Client: My target is a beta-lactamase from Campylobacteraceae: MKKITKILVFSIPIFFLGCTAQNQGVKPSATTQSGKQDSQIVQKATTNLAQICDGLSIADCAYKGDKFYNQGDFRSAIYAYDTNCARQDVNSCLKMAKMFEKGEGVSVSKAAALDIYERACYSGNTPSCKDMQRLQK

My starting nanobody, numbered sequentially along its chain, is: QVQLVESGGGLVQAGGSLRLSCAASGYTGSIYYMGWYRQAPGKERELVAGINRIDGTTYYADSVKGRFTISRDNAKNTVYLQMNSLKPEDTAVYYCAARVGYIIGKDYWGQGTQVTVSS

A model of the two together, with the target as the first chain:
Amino acid sequence: MKKITKILVFSIPIFFLGCTAQNQGVKPSATTQSGKQDSQIVQKATTNLAQICDGLSIADCAYKGDKFYNQGDFRSAIYAYDTNCARQDVNSCLKMAKMFEKGEGVSVSKAAALDIYERACYSGNTPSCKDMQRLQK
Amino acid sequence: QVQLVESGGGLVQAGGSLRLSCAASGYTGSIYYMGWYRQAPGKERELVAGINRIDGTTYYADSVKGRFTISRDNAKNTVYLQMNSLKPEDTAVYYCAARVGYIIGKDYWGQGTQVTVSS
Repeated sequence: MKKITKILVFSIPIFFLGCTAQNQGVKPSATTQSGKQDSQIVQKATTNLAQICDGLSIADCAYKGDKFYNQGDFRSAIYAYDTNCARQDVNSCLKMAKMFEKGEGVSVSKAAALDIYERACYSGNTPSCKDMQRLQK
Repeated sequence: QVQLVESGGGLVQAGGSLRLSCAASGYTGSIYYMGWYRQAPGKERELVAGINRIDGTTYYADSVKGRFTISRDNAKNTVYLQMNSLKPEDTAVYYCAARVGYIIGKDYWGQGTQVTVSS
């Protein structure tokens, strides 16, 4: 799957993760009025998800992510897990890998899931080695 | 911390070619995306080419499409930019960038390598 539906609805640091694929969801644009107020409105909505765990410990962020996940709010859950994964919390990385396999909050990405399992396996998480091998078939 | 080291820049005649390399080291997280930016004097830094390190999807700025090719070697955590048919307007400092993280991500930058294309 070369086309990734990555619609960062708001501000995009420009690696064009969603721009080089034909997006199948909402475009990363909002109705824009000229001036500062429109930029602030779009910016605030974007930063709310990106800041979902601001000031939270790894444990509190994981709890928040799990709460969102159990409520079916997969978008919020994966943002929380991604924040923790960037802080080297392997459990949050693995939860995110499973969400990539199932397309929960993101488009299905076997490649992203495999990358996570591969890194976890090589870092000593033995169960991830089985998931890595399963996806490599 | 993630360190990005660029190489392959230099002086070349218009119409010539250069191959830039960027090796990532010291990282323990996920590098989701790698790419090349450039900045000419007095101008804003602009994205030139990017590659999703995981699935291989690429992007090119319109100004370089058909002339530049980005590629990866995941075993070496390295990306390459093959620059063909170079023009004087391609003259700039070329920066490697990497995005660590799958969703939000944090960007890291190299020190840059000078590319100068003479007439």

How does it sit?

Consultant: All structures and binding effects here are computed, not measured. In CDR3, the backbones of Tyr102, Ile103 and Ile104 hydrogen-bond to target Asp82, while the Tyr102 ring lies against target Met96, Phe100 and Ile116. CDR1 meets target Arg119, and Arg53 in CDR2 forms a salt bridge with target Asp115. Framework residues Tyr37 and Leu47 help cover a hydrophobic patch at target Phe15 and Phe16. Each trial mutates the template, meaning the best nanobody so far.

Client: What about leucine in place of Thr57 and phenylalanine in place of Arg99?

Consultant: The pair is predicted to impair binding. Thr57 in CDR2 has no stable contact, while Arg99 in CDR3 rests against target Phe15. The variant cannot be placed reliably, so its new contacts are unknown.

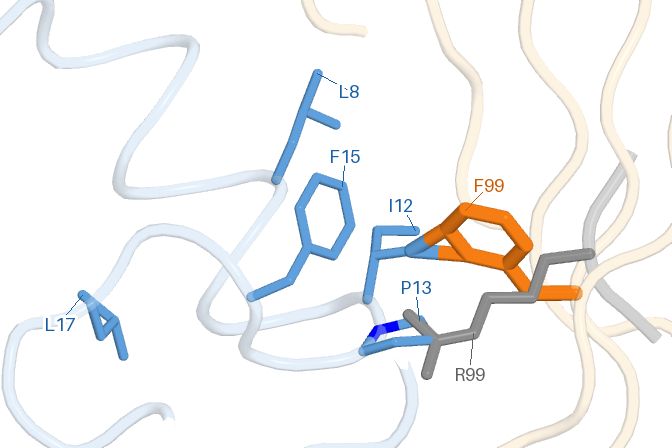
Phenylalanine (orange) in place of Arg99 (gray), with target residues including Ile12 and Phe15 in blue. Only one of the repeated predictions is pictured each time, with dashes for its possible hydrogen bonds; the text goes by what most predictions agree on, which may be fewer bonds.

Client: Leucine in place of Thr58, with aspartate in place of Tyr102?

Consultant: Predicted affinity is lower, and the pose is uncertain. Thr58 in CDR2 makes no lasting contact, but Tyr102 supplies hydrophobic packing and a hydrogen bond to target Asp115. Aspartate would plausibly lose that packing and repel target Asp82 and Asp115.

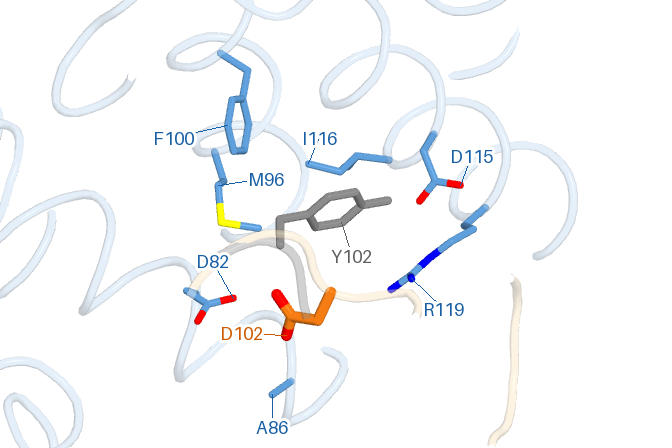
Aspartate in place of Tyr102, with target Asp82, Met96, Phe100 and Asp115.

Client: Glutamine in place of Arg53 and tryptophan in place of Arg99?

Consultant: This underperforms in silico, with no dependable pose. Glutamine cannot keep the salt bridge to target Asp115, and tryptophan may fit target Phe15 less well than flexible arginine does. Either could be responsible.

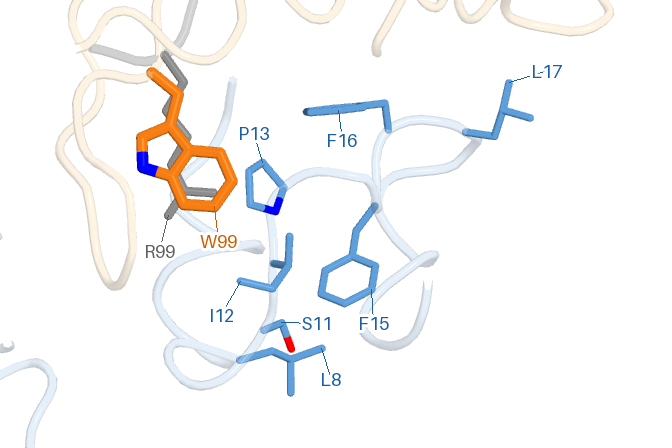
Tryptophan in place of Arg99, with target Ile12, Phe15 and Phe16.

Client: Serine in place of Thr57, plus arginine in place of Tyr102?

Consultant: Binding is predicted to weaken. The new contacts are unresolved, but with Thr57 making no firm contact, I suspect the lost aromatic ring. A positive charge near the target's aspartates apparently does not compensate.

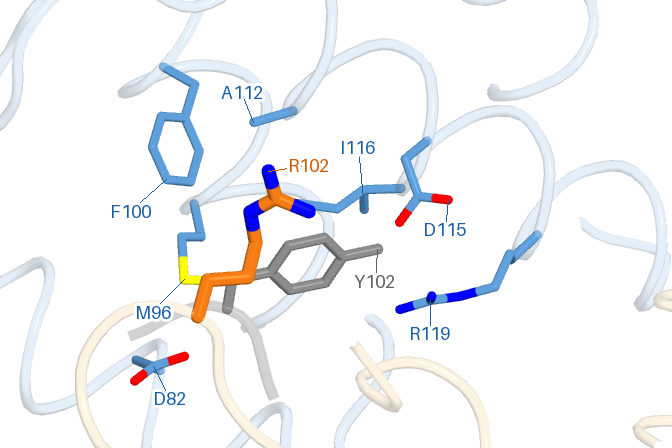
Arginine in place of Tyr102, with target Asp82, Phe100 and Asp115.

Client: Glutamate in place of Ser30 alone?

Consultant: Predicted affinity falls. This CDR1 serine lies against target Arg119, so an acid might look attractive, yet no trustworthy pose emerges. The contacts do not explain the loss.

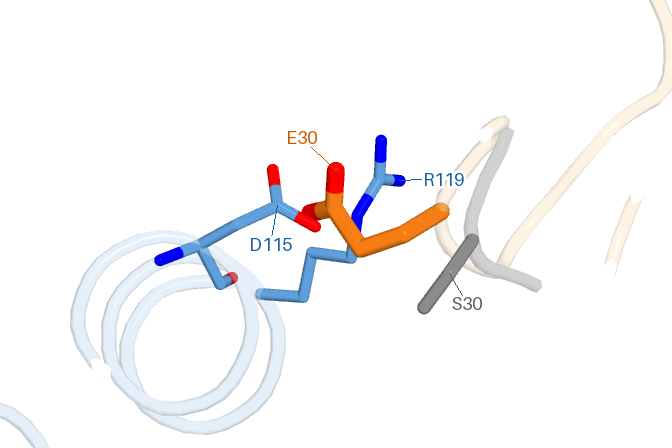
Glutamate in place of Ser30, overlaid on the template's pose, with target Asp115 and Arg119.

Client: Tryptophan in place of Tyr33 and proline in place of Arg99?

Consultant: The variant underperforms in silico, and its placement is unclear. Tyr33 in CDR1 only grazes target Phe15 and Phe16. A larger ring might crowd them, while proline could distort CDR3 and lose the arginine's packing.

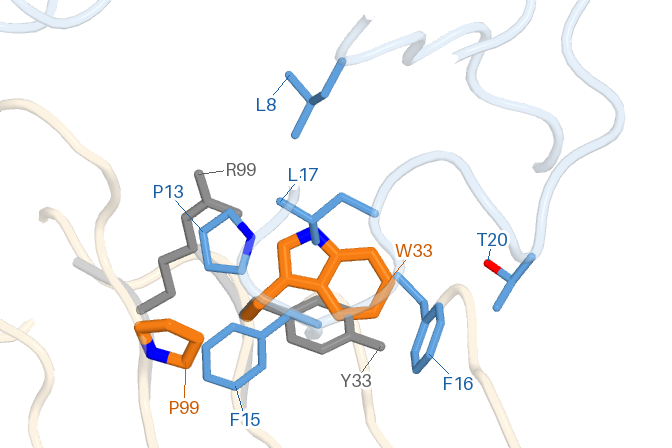
Tryptophan in place of Tyr33 and proline in place of Arg99, overlaid on the template's pose, with target Phe15 and Phe16.

Client: What does valine in place of Tyr102 do?

Consultant: It is predicted to impair binding, and here no second mutation shares the blame. The pose is unreliable, but valine is probably too short to span target Met96, Phe100 and Ile116, and its side chain cannot hydrogen-bond to target Asp115. Hydrophobicity alone seems insufficient.

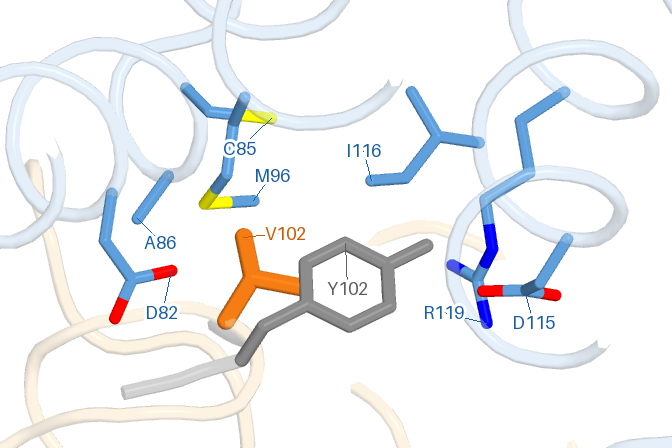
Valine in place of Tyr102, with target Met96, Asp115 and Ile116.

Client: Alanine in place of Tyr33 and methionine in place of Asp107?

Consultant: Predicted affinity is higher, and this becomes the template. Ala33 nestles against target Phe15 and Phe16, which tyrosine only brushes. In CDR3, Asp107 scarcely reaches target Pro13, whereas Met107 lies against target Phe16. The pose shifts: binder Tyr59 gains contact with target Ile12 and Pro13, and binder Arg99 hydrogen-bonds to the backbone of target Phe15. Less bulk and less charge may let this greasy patch settle closer, though neither mutation can be credited separately.

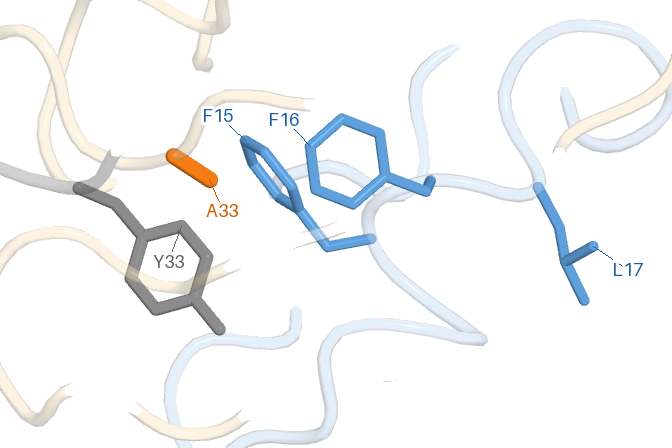
Alanine in place of Tyr33, with target Phe15, Phe16 and Leu17.

Client: Aspartate in place of Asn52?

Consultant: It underperforms the new template in silico. Asn52 in CDR2 sits against target Ile12. With aspartate that contact disappears, the pose moves, and binder Tyr59 loses the same isoleucine. A charge is probably unwelcome beside this nonpolar side chain.

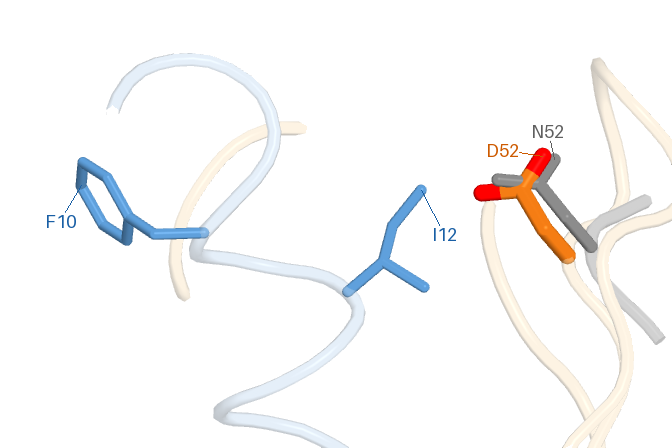
Aspartate in place of Asn52, with target Phe10 and Ile12.

Client: Glutamate in place of Arg53, with isoleucine in place of Gly101?

Consultant: Predicted affinity is far lower, with no credible pose. Charge reversal would turn the salt bridge with target Asp115 into repulsion. Gly101 in CDR3 lightly touches target Asp82, so a branched side chain might also disturb the neighbouring backbone hydrogen bonds.

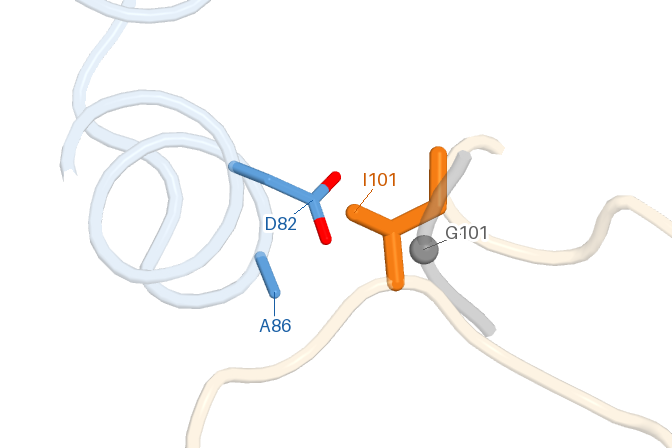
Isoleucine in place of Gly101, overlaid on the template's pose, with target Asp82 and Ala86.

Client: Leucine in place of Arg53 and serine in place of Thr57?

Consultant: Together they are predicted to impair binding severely, leaving the pose undefined. Thr57 only skims target Ile12, so the lost salt bridge is the likelier cause. Arg53 seems worth keeping despite the like charge of target Arg119 nearby.

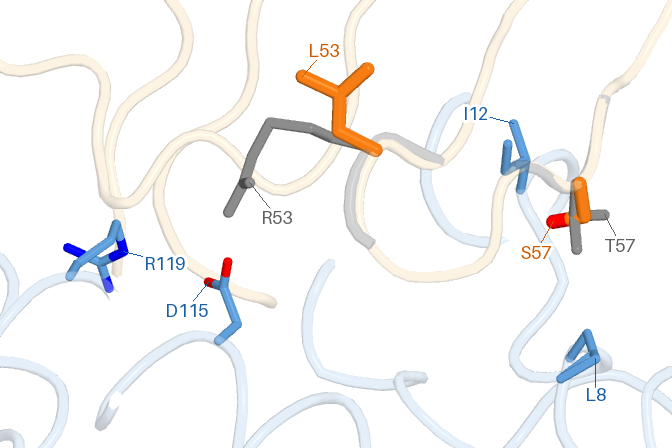
Leucine in place of Arg53 and serine in place of Thr57, overlaid on the template's pose, with target Ile12, Asp115 and Arg119.

Client: Isoleucine in place of Tyr32 and tryptophan in place of Met34?

Consultant: This CDR1 pair outperforms in silico and is carried forward. Local contacts do not explain why: Ile32 gives up the tyrosine's packing against target Phe10 and Phe15, and Trp34, like methionine, hardly meets target Phe16. Elsewhere, binder Tyr27 gains contact with target Ala86, and the backbone of binder Thr28 hydrogen-bonds to target Arg119, so the benefit may come from reshaping the loop.

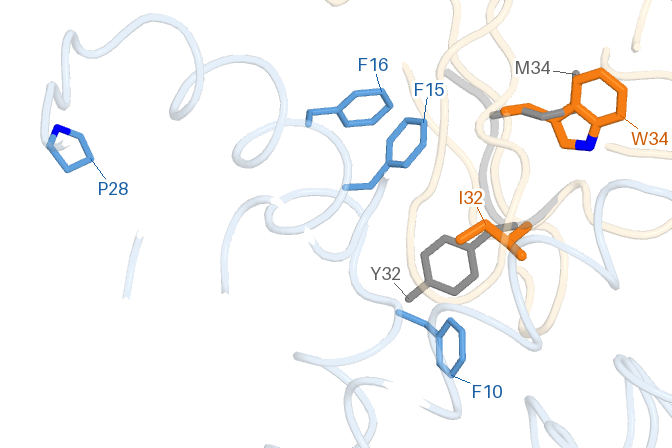
Isoleucine in place of Tyr32 and tryptophan in place of Met34, with target Phe10, Phe15 and Phe16.

Client: Glutamine in place of Ser30, plus aspartate in place of Ile103?

Consultant: Predicted affinity drops sharply, and the variant cannot be positioned with confidence. Ser30 makes only marginal contacts by now, but Ile103 presses against target Ile78, Tyr79, Asp82 and Phe100. Putting an acid on that largely hydrophobic surface, beside another acid, is probably the greater cost.

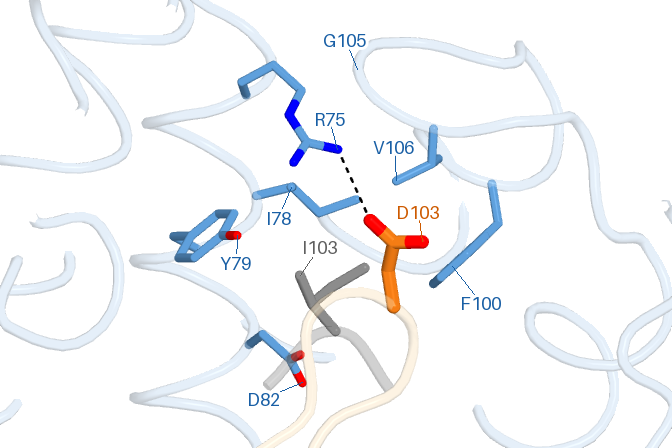
Aspartate in place of Ile103, with target Ile78, Tyr79, Asp82 and Phe100.

Client: Leucine in place of Gly29?

Consultant: This mutation is predicted to improve binding and joins the template. Leu29 keeps the CDR1 glycine's backbone hydrogen bond to target Arg119, adds one to target Gln88, and fits against target Gln88 and Cys93, apparently filling unused space. Binder Tyr27 moves from target Ala86 to Arg87, and binder Tyr102 gains a hydrogen bond to target Arg119, although binder Asn52 loses one to the backbone of target Phe10.

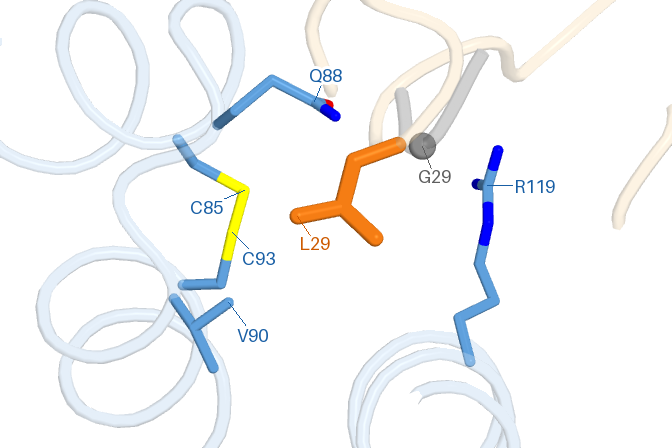
Leucine in place of Gly29, with target Gln88, Cys93 and Arg119.

Client: Threonine in place of Asp55 and histidine in place of Tyr59?

Consultant: Predicted affinity is essentially unchanged, so the template stays. In CDR2, neither residue at position 55 holds the target, and His59 trades the tyrosine's contact with target Ile12 for one with target Phe16, perhaps an even exchange.

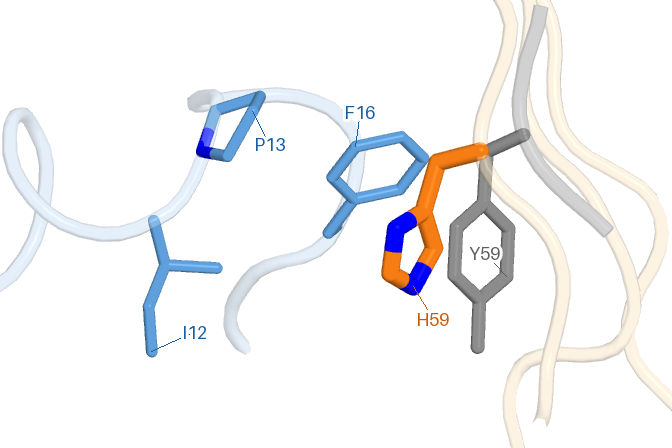
Histidine in place of Tyr59, with target Ile12, Pro13 and Phe16.

Client: Which design is best overall?

Consultant: The one carrying Leu29, Ile32, Ala33, Trp34 and Met107. Its predicted affinity is far above the starting design's, and its interface is confidently modelled. Its sequence is: QVQLVESGGGLVQAGGSLRLSCAASGYTLSIIAWGWYRQAPGKERELVAGINRIDGTTYYADSVKGRFTISRDNAKNTVYLQMNSLKPEDTAVYYCAARVGYIIGKMYWGQGTQVTVSS

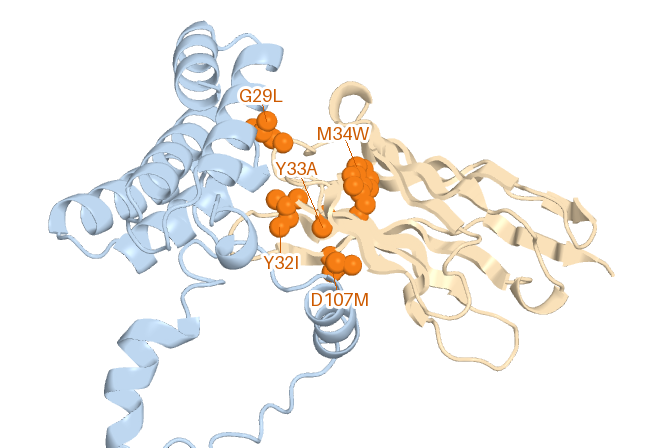
The whole final complex, with the target pale blue, the binder pale orange and the mutated side chains as orange spheres.

Client: So what does this target want from a binder?

Consultant: The predictions favor a CDR3 whose backbone at 102 to 104 hydrogen-bonds to target Asp82, with tyrosine at 102 and hydrophobic isoleucine at 103 covering the adjacent helical surface. They favor arginine at 53 facing target Asp115 and at 99 against target Phe15, though neither is changed in isolation. In CDR1, they favor backbone hydrogen bonds to target Arg119 and leucine at 29 reaching target Gln88 and Cys93. Target Phe15 and Phe16 appear to suit a small residue at 33 paired with a nonpolar one at 107, while binder Ile32 and Trp34 together seem to help indirectly. The predictions argue against acids at binder positions 30 and 52, probably also at 53 and 103, and against small or charged replacements for Tyr102.